The target is an ArsR family transcriptional regulator from Actinomycetota. The site is a largely helical surface, bordered by loops and strands, that mixes hydrophobic, polar and charged side chains.

Target sequence: MTDSIVVEMRRDPPHAMEDSLRILSAISDPVRWSVLRRLSLKDECVCDLQEALDVAPNLLSYHLKVLRDANLVTATRRGRWMDYALAPGVYDTLIAALPVNSADESDSACSSEQVVNSPQGGVSR

Starting minibinder, 66 residues: SRARRTFEELLRYTGSESEAIYFMIEGLLQYEEDQIPEEYIEVLQEYGVSRAEVFRRIRRMMRELQ

Predicted starting complex, target first:
Amino acid sequence: MTDSIVVEMRRDPPHAMEDSLRILSAISDPVRWSVLRRLSLKDECVCDLQEALDVAPNLLSYHLKVLRDANLVTATRRGRWMDYALAPGVYDTLIAALPVNSADESDSACSSEQVVNSPQGGVSR
Amino acid sequence: SRARRTFEELLRYTGSESEAIYFMIEGLLQYEEDQIPEEYIEVLQEYGVSRAEVFRRIRRMMRELQ
């Protein structure tokens, strides 16, 4: 029972599904996907992102807000500029948003009878 | 024009004229007031935002950044 520690994600409240949908929708866009990939390499300011992605600053502002509202990136003010980075725990956030049971670790109870011979090491993990 | 394409994309993403206008104007903060490309102001005027209102919003947003 204690093995079912779930990261801070609030799976019980009904609005948890709405949060998950918002998070998954936030990465489902070519520009936002590209932003996240670049930030996985290093933090970047808005001007660097704008130039690299060839996106009008007006559109980039919108996309960055969507990512911020989904808690996938953080913005830090540096004078009059904004620097962006992946949010701490961003991949935990994305994994927790997936439509799976939070009792996913129940498969680890395979020790009781015979079981674990599934050689699925390279796939659904 | 680039300004029109940008606004149309903002409309598609936001589904809201008021939000599209907001981000369109926010993108203009990078310009000095006398260097704002006229085509952006023209698109905003087509959606009911006067030139004077564009500059009022820019100045408000700049103040909020300070």

All structures here are computed rather than measured, as is every judgment of whether a substitution strengthens, weakens or preserves binding. Each design is made from the parent sequence, the best so far, and replaces it only by coming out ahead.

## Design 1: R2M/F23V/Q30N/L65E

R2M/F23V/Q30N/L65E comes out far behind the start in the prediction. Originally, F23 on binder helix 2 rests against target S61, Y62 and K65, and binder L65 against target R77. Binder Q30 only grazes the surface, and R2 makes no lasting contact. The variant cannot be placed reliably on the target, and no single substitution can be blamed.

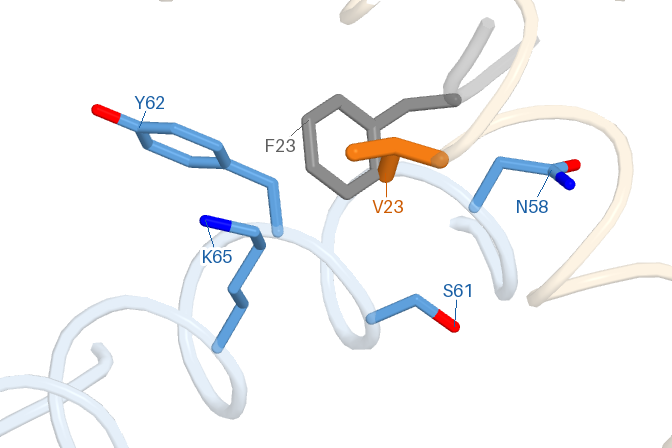
F23V, with the old side chain gray, the new one orange, and target N58, S61, Y62 and K65 blue. Dashes in these pictures mark polar contacts in a single prediction; some don't hold up in repeat predictions, and the text doesn't count them.

## Design 2: L10V

L10V, on binder helix 1, falls behind in the prediction. Both side chains touch target N58 and L59, so the contacts alone don't explain the loss. The shorter valine may fill the space less snugly.

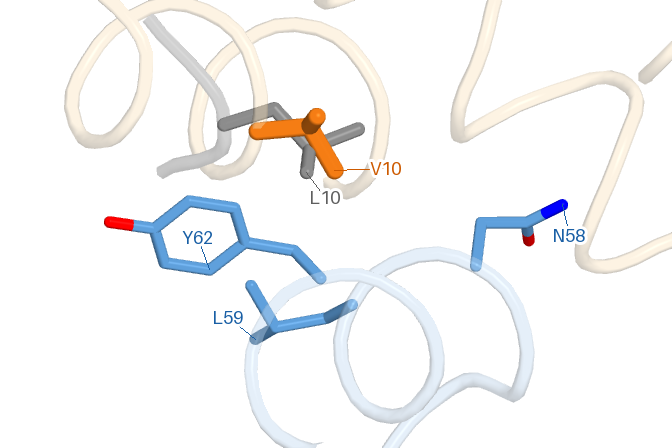
L10V beside target N58, L59 and Y62.

## Design 3: Y13R

Y13R comes out about level and is not kept. On binder helix 1, tyrosine hydrogen-bonds to target D29 and lies against L59, Y62 and H63. Arginine forms a salt bridge with D29 and keeps Y62 and H63, but leaves L59 and approaches the target's positive R32. These effects plausibly cancel.

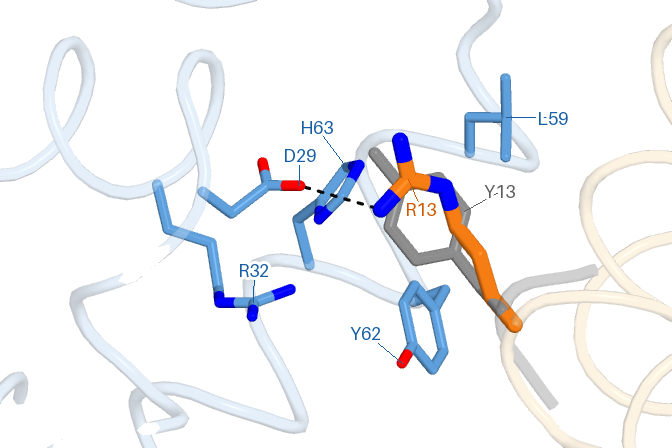
Y13R among target D29, R32, L59, Y62 and H63.

## Design 4: T6V/Y13R/E26S/Q45E

T6V/Y13R/E26S/Q45E comes out ahead in the prediction and becomes the parent sequence. On binder helix 1, V6 replaces a hydroxyl with a methyl and adds the hydrophobic L59 to its target partners A56 and N58. Binder S26 hydrogen-bonds to target S61, which glutamate only brushed. Binder R13 again pairs with target D29, while position 45, on helix 3, stays off the interface. Since Y13R alone is neutral, the gain probably needs at least one of the others.

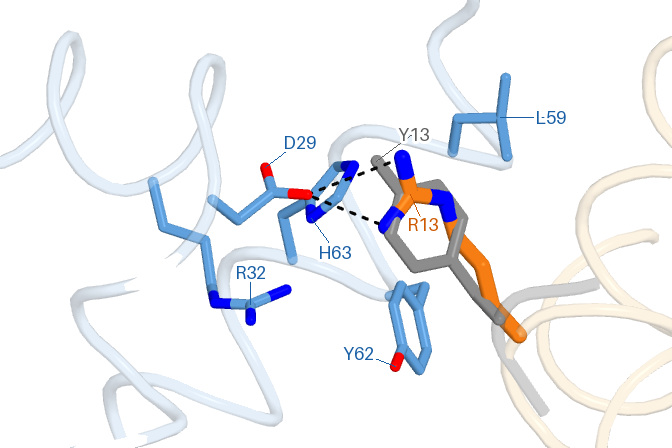
Y13R with target D29, R32, L59, Y62 and H63.

## Design 5: R13N/Q30S/E32L/Q66E

The prediction puts R13N/Q30S/E32L/Q66E behind the parent sequence. Salt bridges from binder R13 to target D29 and from binder E32 to target R80 disappear, as does binder Q30's hydrogen bond to target Q50. Binder position 66 skims target R77 either way. Losing polar partners is a likely cause, though their shares can't be separated.

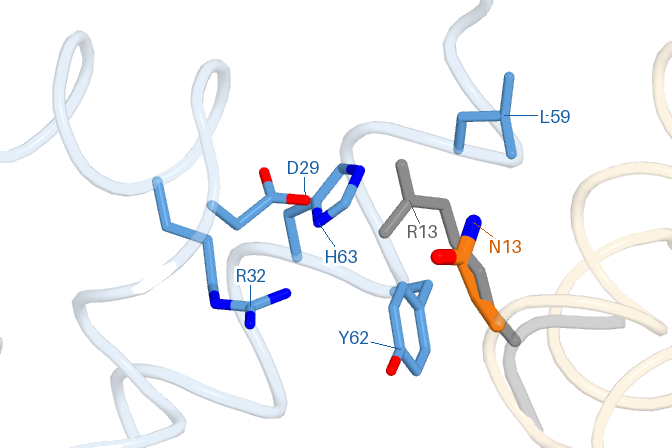
R13N near target D29, R32, L59, Y62 and H63.

## Design 6: E9M/S26T

With E9M/S26T, the binder comes out far behind in the prediction. Its M9 still touches target L59, and its T26 still hydrogen-bonds to target S61. The losses lie elsewhere: binder R13 leaves target H63, and hydrogen bonds to target Q50 and R77 vanish. Either substitution might disturb how the binder sits.

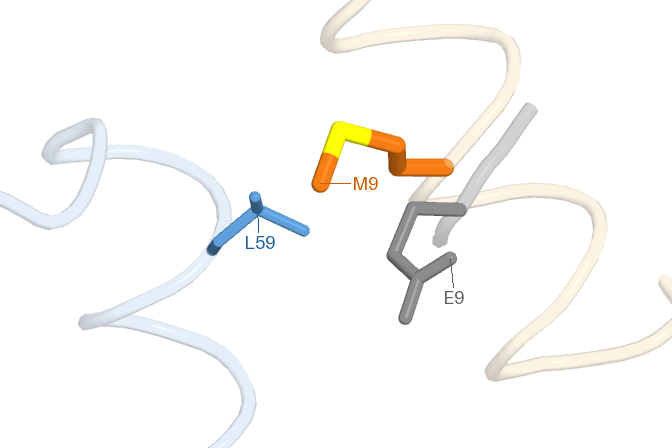
E9M next to target L59.

## Design 7: S26D/Q30N

S26D/Q30N finishes about even, leaving the parent sequence in place. Aspartate, also short and polar, preserves the hydrogen bond to target S61. In the binder's loop, N30 gives up target Q50 and P57 for a backbone hydrogen bond with R80, possibly a fair exchange.

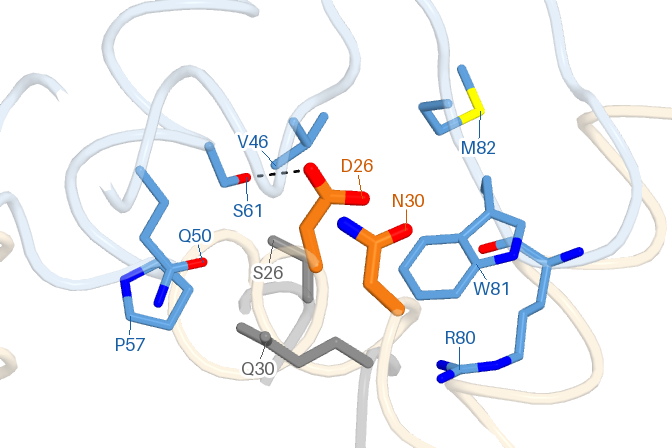
S26D and Q30N with target V46, Q50, P57, S61, R80, W81 and M82.

## Design 8: L10G/T14V

L10G/T14V lands far behind in the prediction. Binder L10 covers target N58, L59 and Y62, whereas glycine hardly reaches the surface, and binder M24 loses its backbone hydrogen bond to N58. Binder position 14 meets Y62 either way. Glycine could leave a cavity and loosen helix 1, although T14V may also contribute.

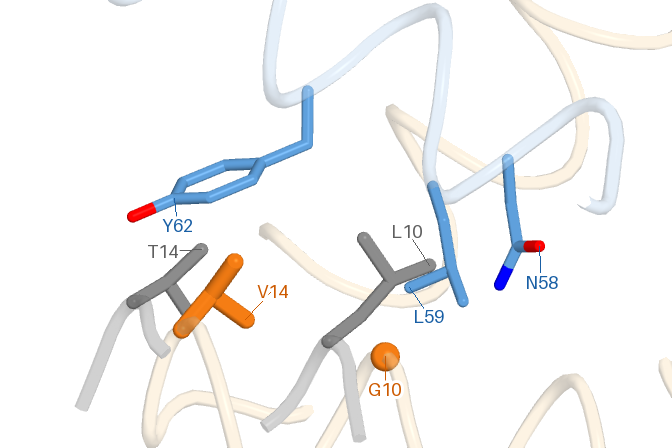
L10G and T14V against target N58, L59 and Y62.

## Design 9: Q30N

On its own, Q30N comes out about level and is not carried forward. The shorter side chain loses the hydrogen bond to target Q50 and the contact with P57, and merely brushes V46. Glutamine's interactions here therefore seem to add little.

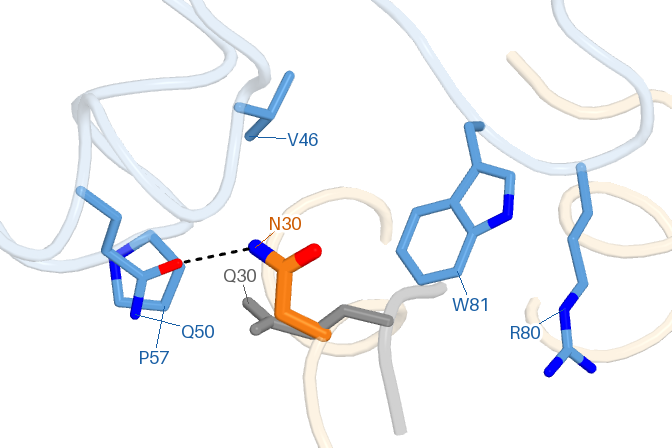
Q30N near target V46, Q50, P57, R80 and W81.

## Design 10: Q30V

Q30V moves ahead in the prediction and joins the parent sequence. Valine drops the hydrogen bond to target Q50, keeps P57, and adds contact with W81 and a backbone hydrogen bond with R80. A compact hydrophobic group probably suits the proline and tryptophan rings better than a flexible amide does.

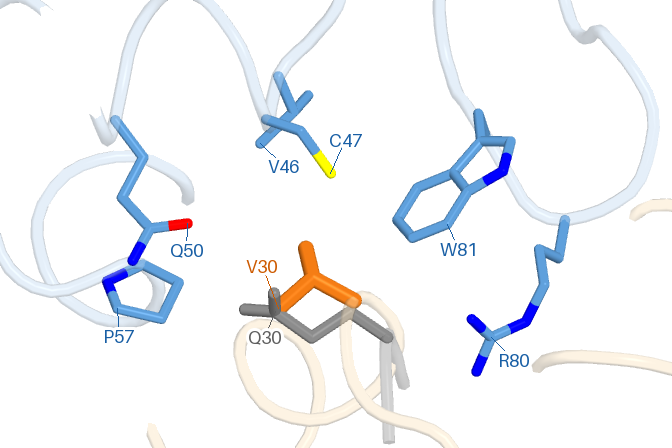
Q30V among target V46, C47, Q50, P57, R80 and W81.

## Design 11: L28F/V30N

The prediction places L28F/V30N ahead, and both substitutions carry forward. On binder helix 2, L28 scarcely reaches target N58, but the broader F28 lies against both P57 and N58. Binder N30 keeps target W81 while losing P57 and the bond with R80. The ring may take over covering P57, though neither substitution is tested alone in this parent sequence.

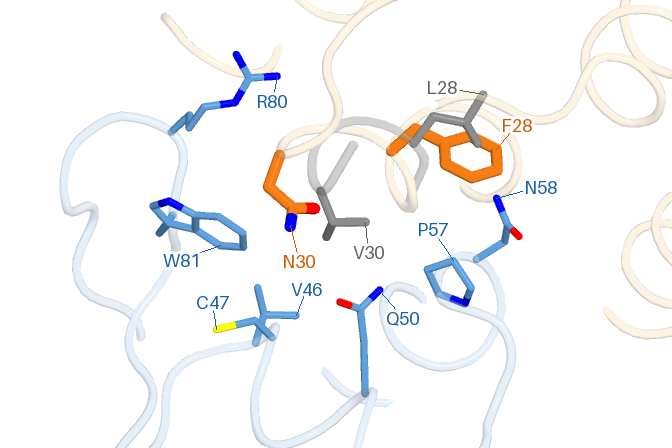
L28F and V30N with target V46, C47, Q50, P57, N58, R80 and W81.

## Design 12: E9R/Y31P/Y40F/M62A

E9R/Y31P/Y40F/M62A comes out far behind in the prediction. Binder R9 still touches target L59. Binder P31, which has no backbone NH, rests on target R80 and W81 without tyrosine's backbone hydrogen bond to R80. Binder F40 nearly loses target N58, and binder A62 keeps a backbone bond to target R77 but lacks methionine's packing against R77 and R80. The whole binder shifts and its E32 salt bridge breaks, so the cause is hard to localize.

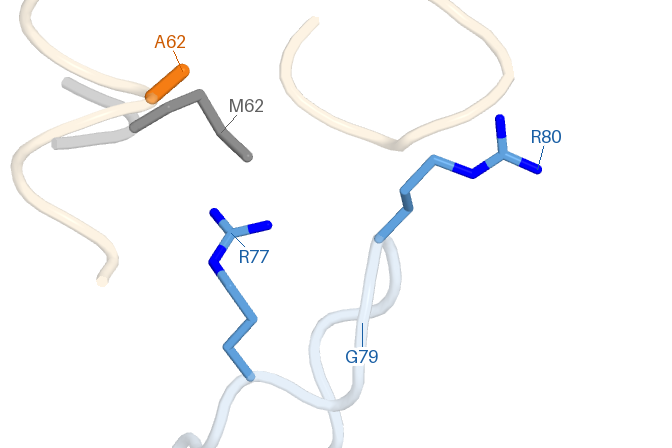
M62A beside target R77, G79 and R80.

## Design 13: L10M

L10M trails the parent sequence in the prediction. Methionine retains target L59 and Y62 and even adds N58, so lost contacts are not the explanation. Together with L10V, this suggests that leucine's particular shape matters, and that hydrophobicity alone is insufficient.

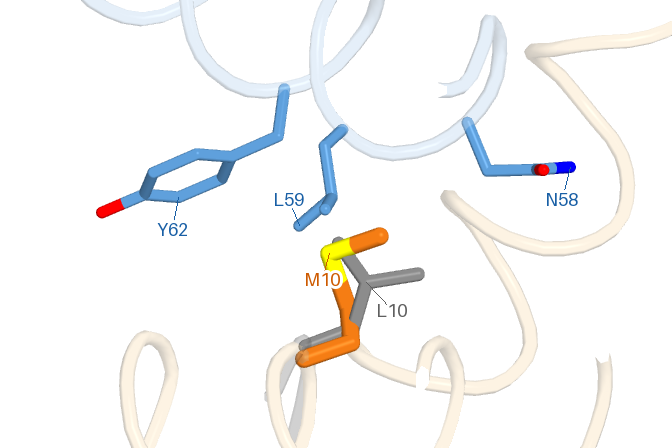
L10M against target N58, L59 and Y62.

## Design 14: F23V/S26Y

In the prediction, F23V/S26Y ends up far behind. Binder V23 keeps target S61 and Y62 but no longer reaches K65. Binder Y26 loses the hydrogen bond to S61 and only skims that residue and target M82 and Y84. Binder V6 and M62 also lose contacts. Shrinking one helix 2 side chain while enlarging its neighbor may spoil the fit.

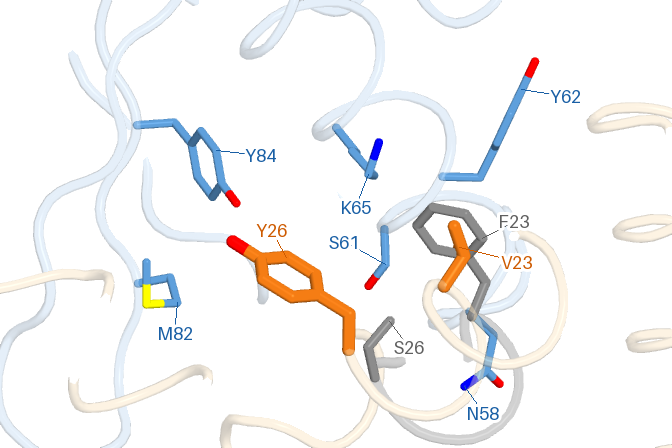
F23V and S26Y with target N58, S61, Y62, K65, M82 and Y84.

## Design 15: F23S/F28A

F23S/F28A falls far behind in the prediction. It removes the binder rings that cover target S61, Y62 and K65 and target P57 and N58, and no dependable bound arrangement emerges. Helix 2 probably needs at least one of them as an anchor.

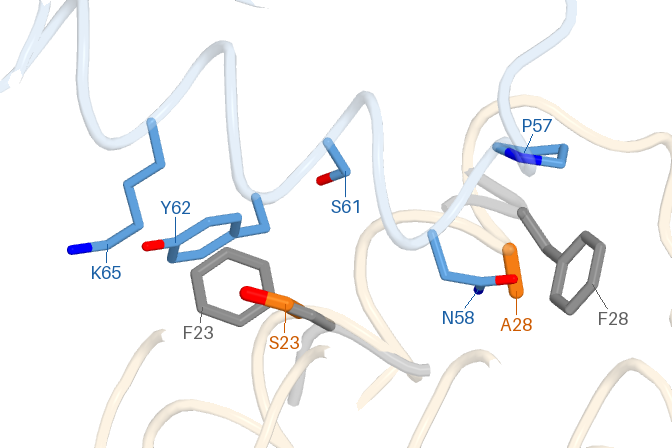
F23S and F28A near target P57, N58, S61, Y62 and K65.

## Design 16: S26Q/Y40P

The prediction leaves S26Q/Y40P far behind. The longer binder Q26 fails to hydrogen-bond to target S61, and binder P40 loses tyrosine's contact with target N58. Binder F28, N30 and M62 lose contacts too. Proline may distort helix 3, glutamine may fit poorly, or both.

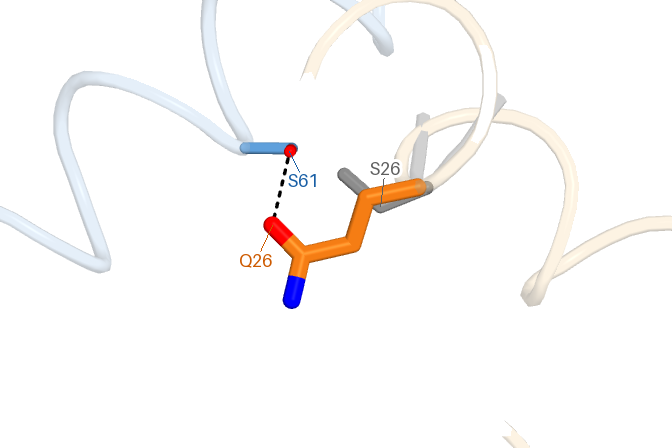
S26Q beside target S61.

## Design 17: R13Y/N30E

R13Y/N30E comes out about even and is not kept. Binder Y13 trades the salt bridge with target D29 for a hydrogen bond, regains L59 and removes the like charge near R32, reversing design 3. Binder E30 stays on target W81 and hydrogen-bonds to the backbone of M82, with no evident net benefit.

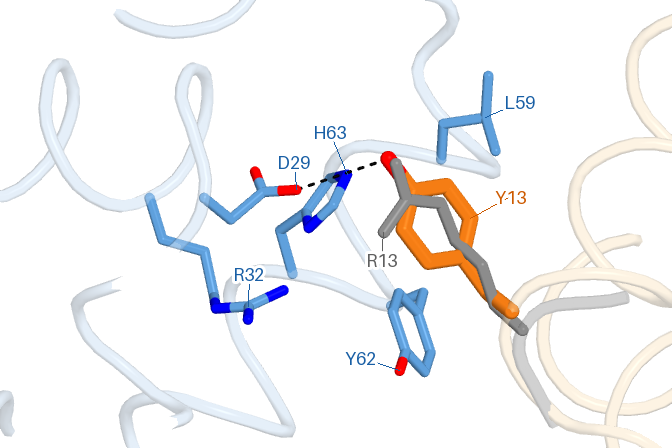
R13Y among target D29, R32, L59, Y62 and H63.

## What the predictions favor

The best overall is design 11, which carries T6V/Y13R/E26S/L28F/Q30N/Q45E and comes out far ahead of the start in the prediction, with a confidently modelled interface.

Final sequence: SRARRVFEELLRRTGSESEAIYFMISGFLNYEEDQIPEEYIEVLEEYGVSRAEVFRRIRRMMRELQ

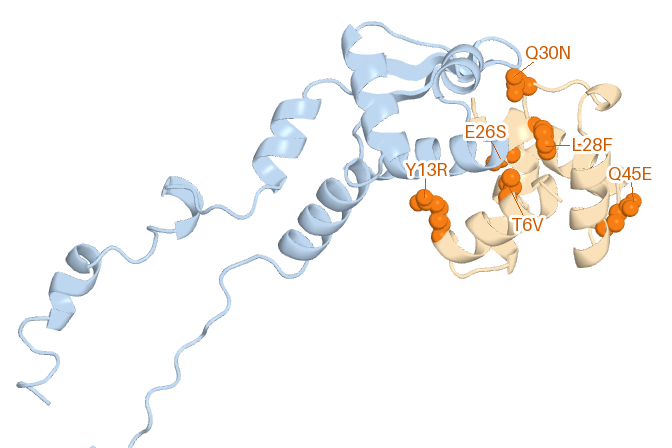
The final complex, with the target pale blue, the binder pale orange, and side chains that differ from the start as orange spheres.

The predictions favor close packing along the target's P57 to K65 stretch. Binder helix 1 supplies V6, E9, L10 and T14 around target L59 and Y62, with leucine preferred over valine or methionine at position 10. Binder position 13 can engage target D29 through either arginine or tyrosine. On helix 2, the favored arrangement has phenylalanines at 23 and 28 and a short hydrogen-bonding residue at 26, serine or aspartate, facing target S61.

Binder position 30 is more tolerant: valine beats glutamine before F28 arrives, and asparagine or glutamate can sit on target W81 afterward. Binder Y31, E32 and M62 hold the target's R77 and R80 region, and binder Y40 meets target N58, though none is tested alone.

The combinations to avoid are those that shrink the hydrophobic anchors, crowd position 26, put glycine or proline into interface helices, or strip away the partners of target D29 and R80.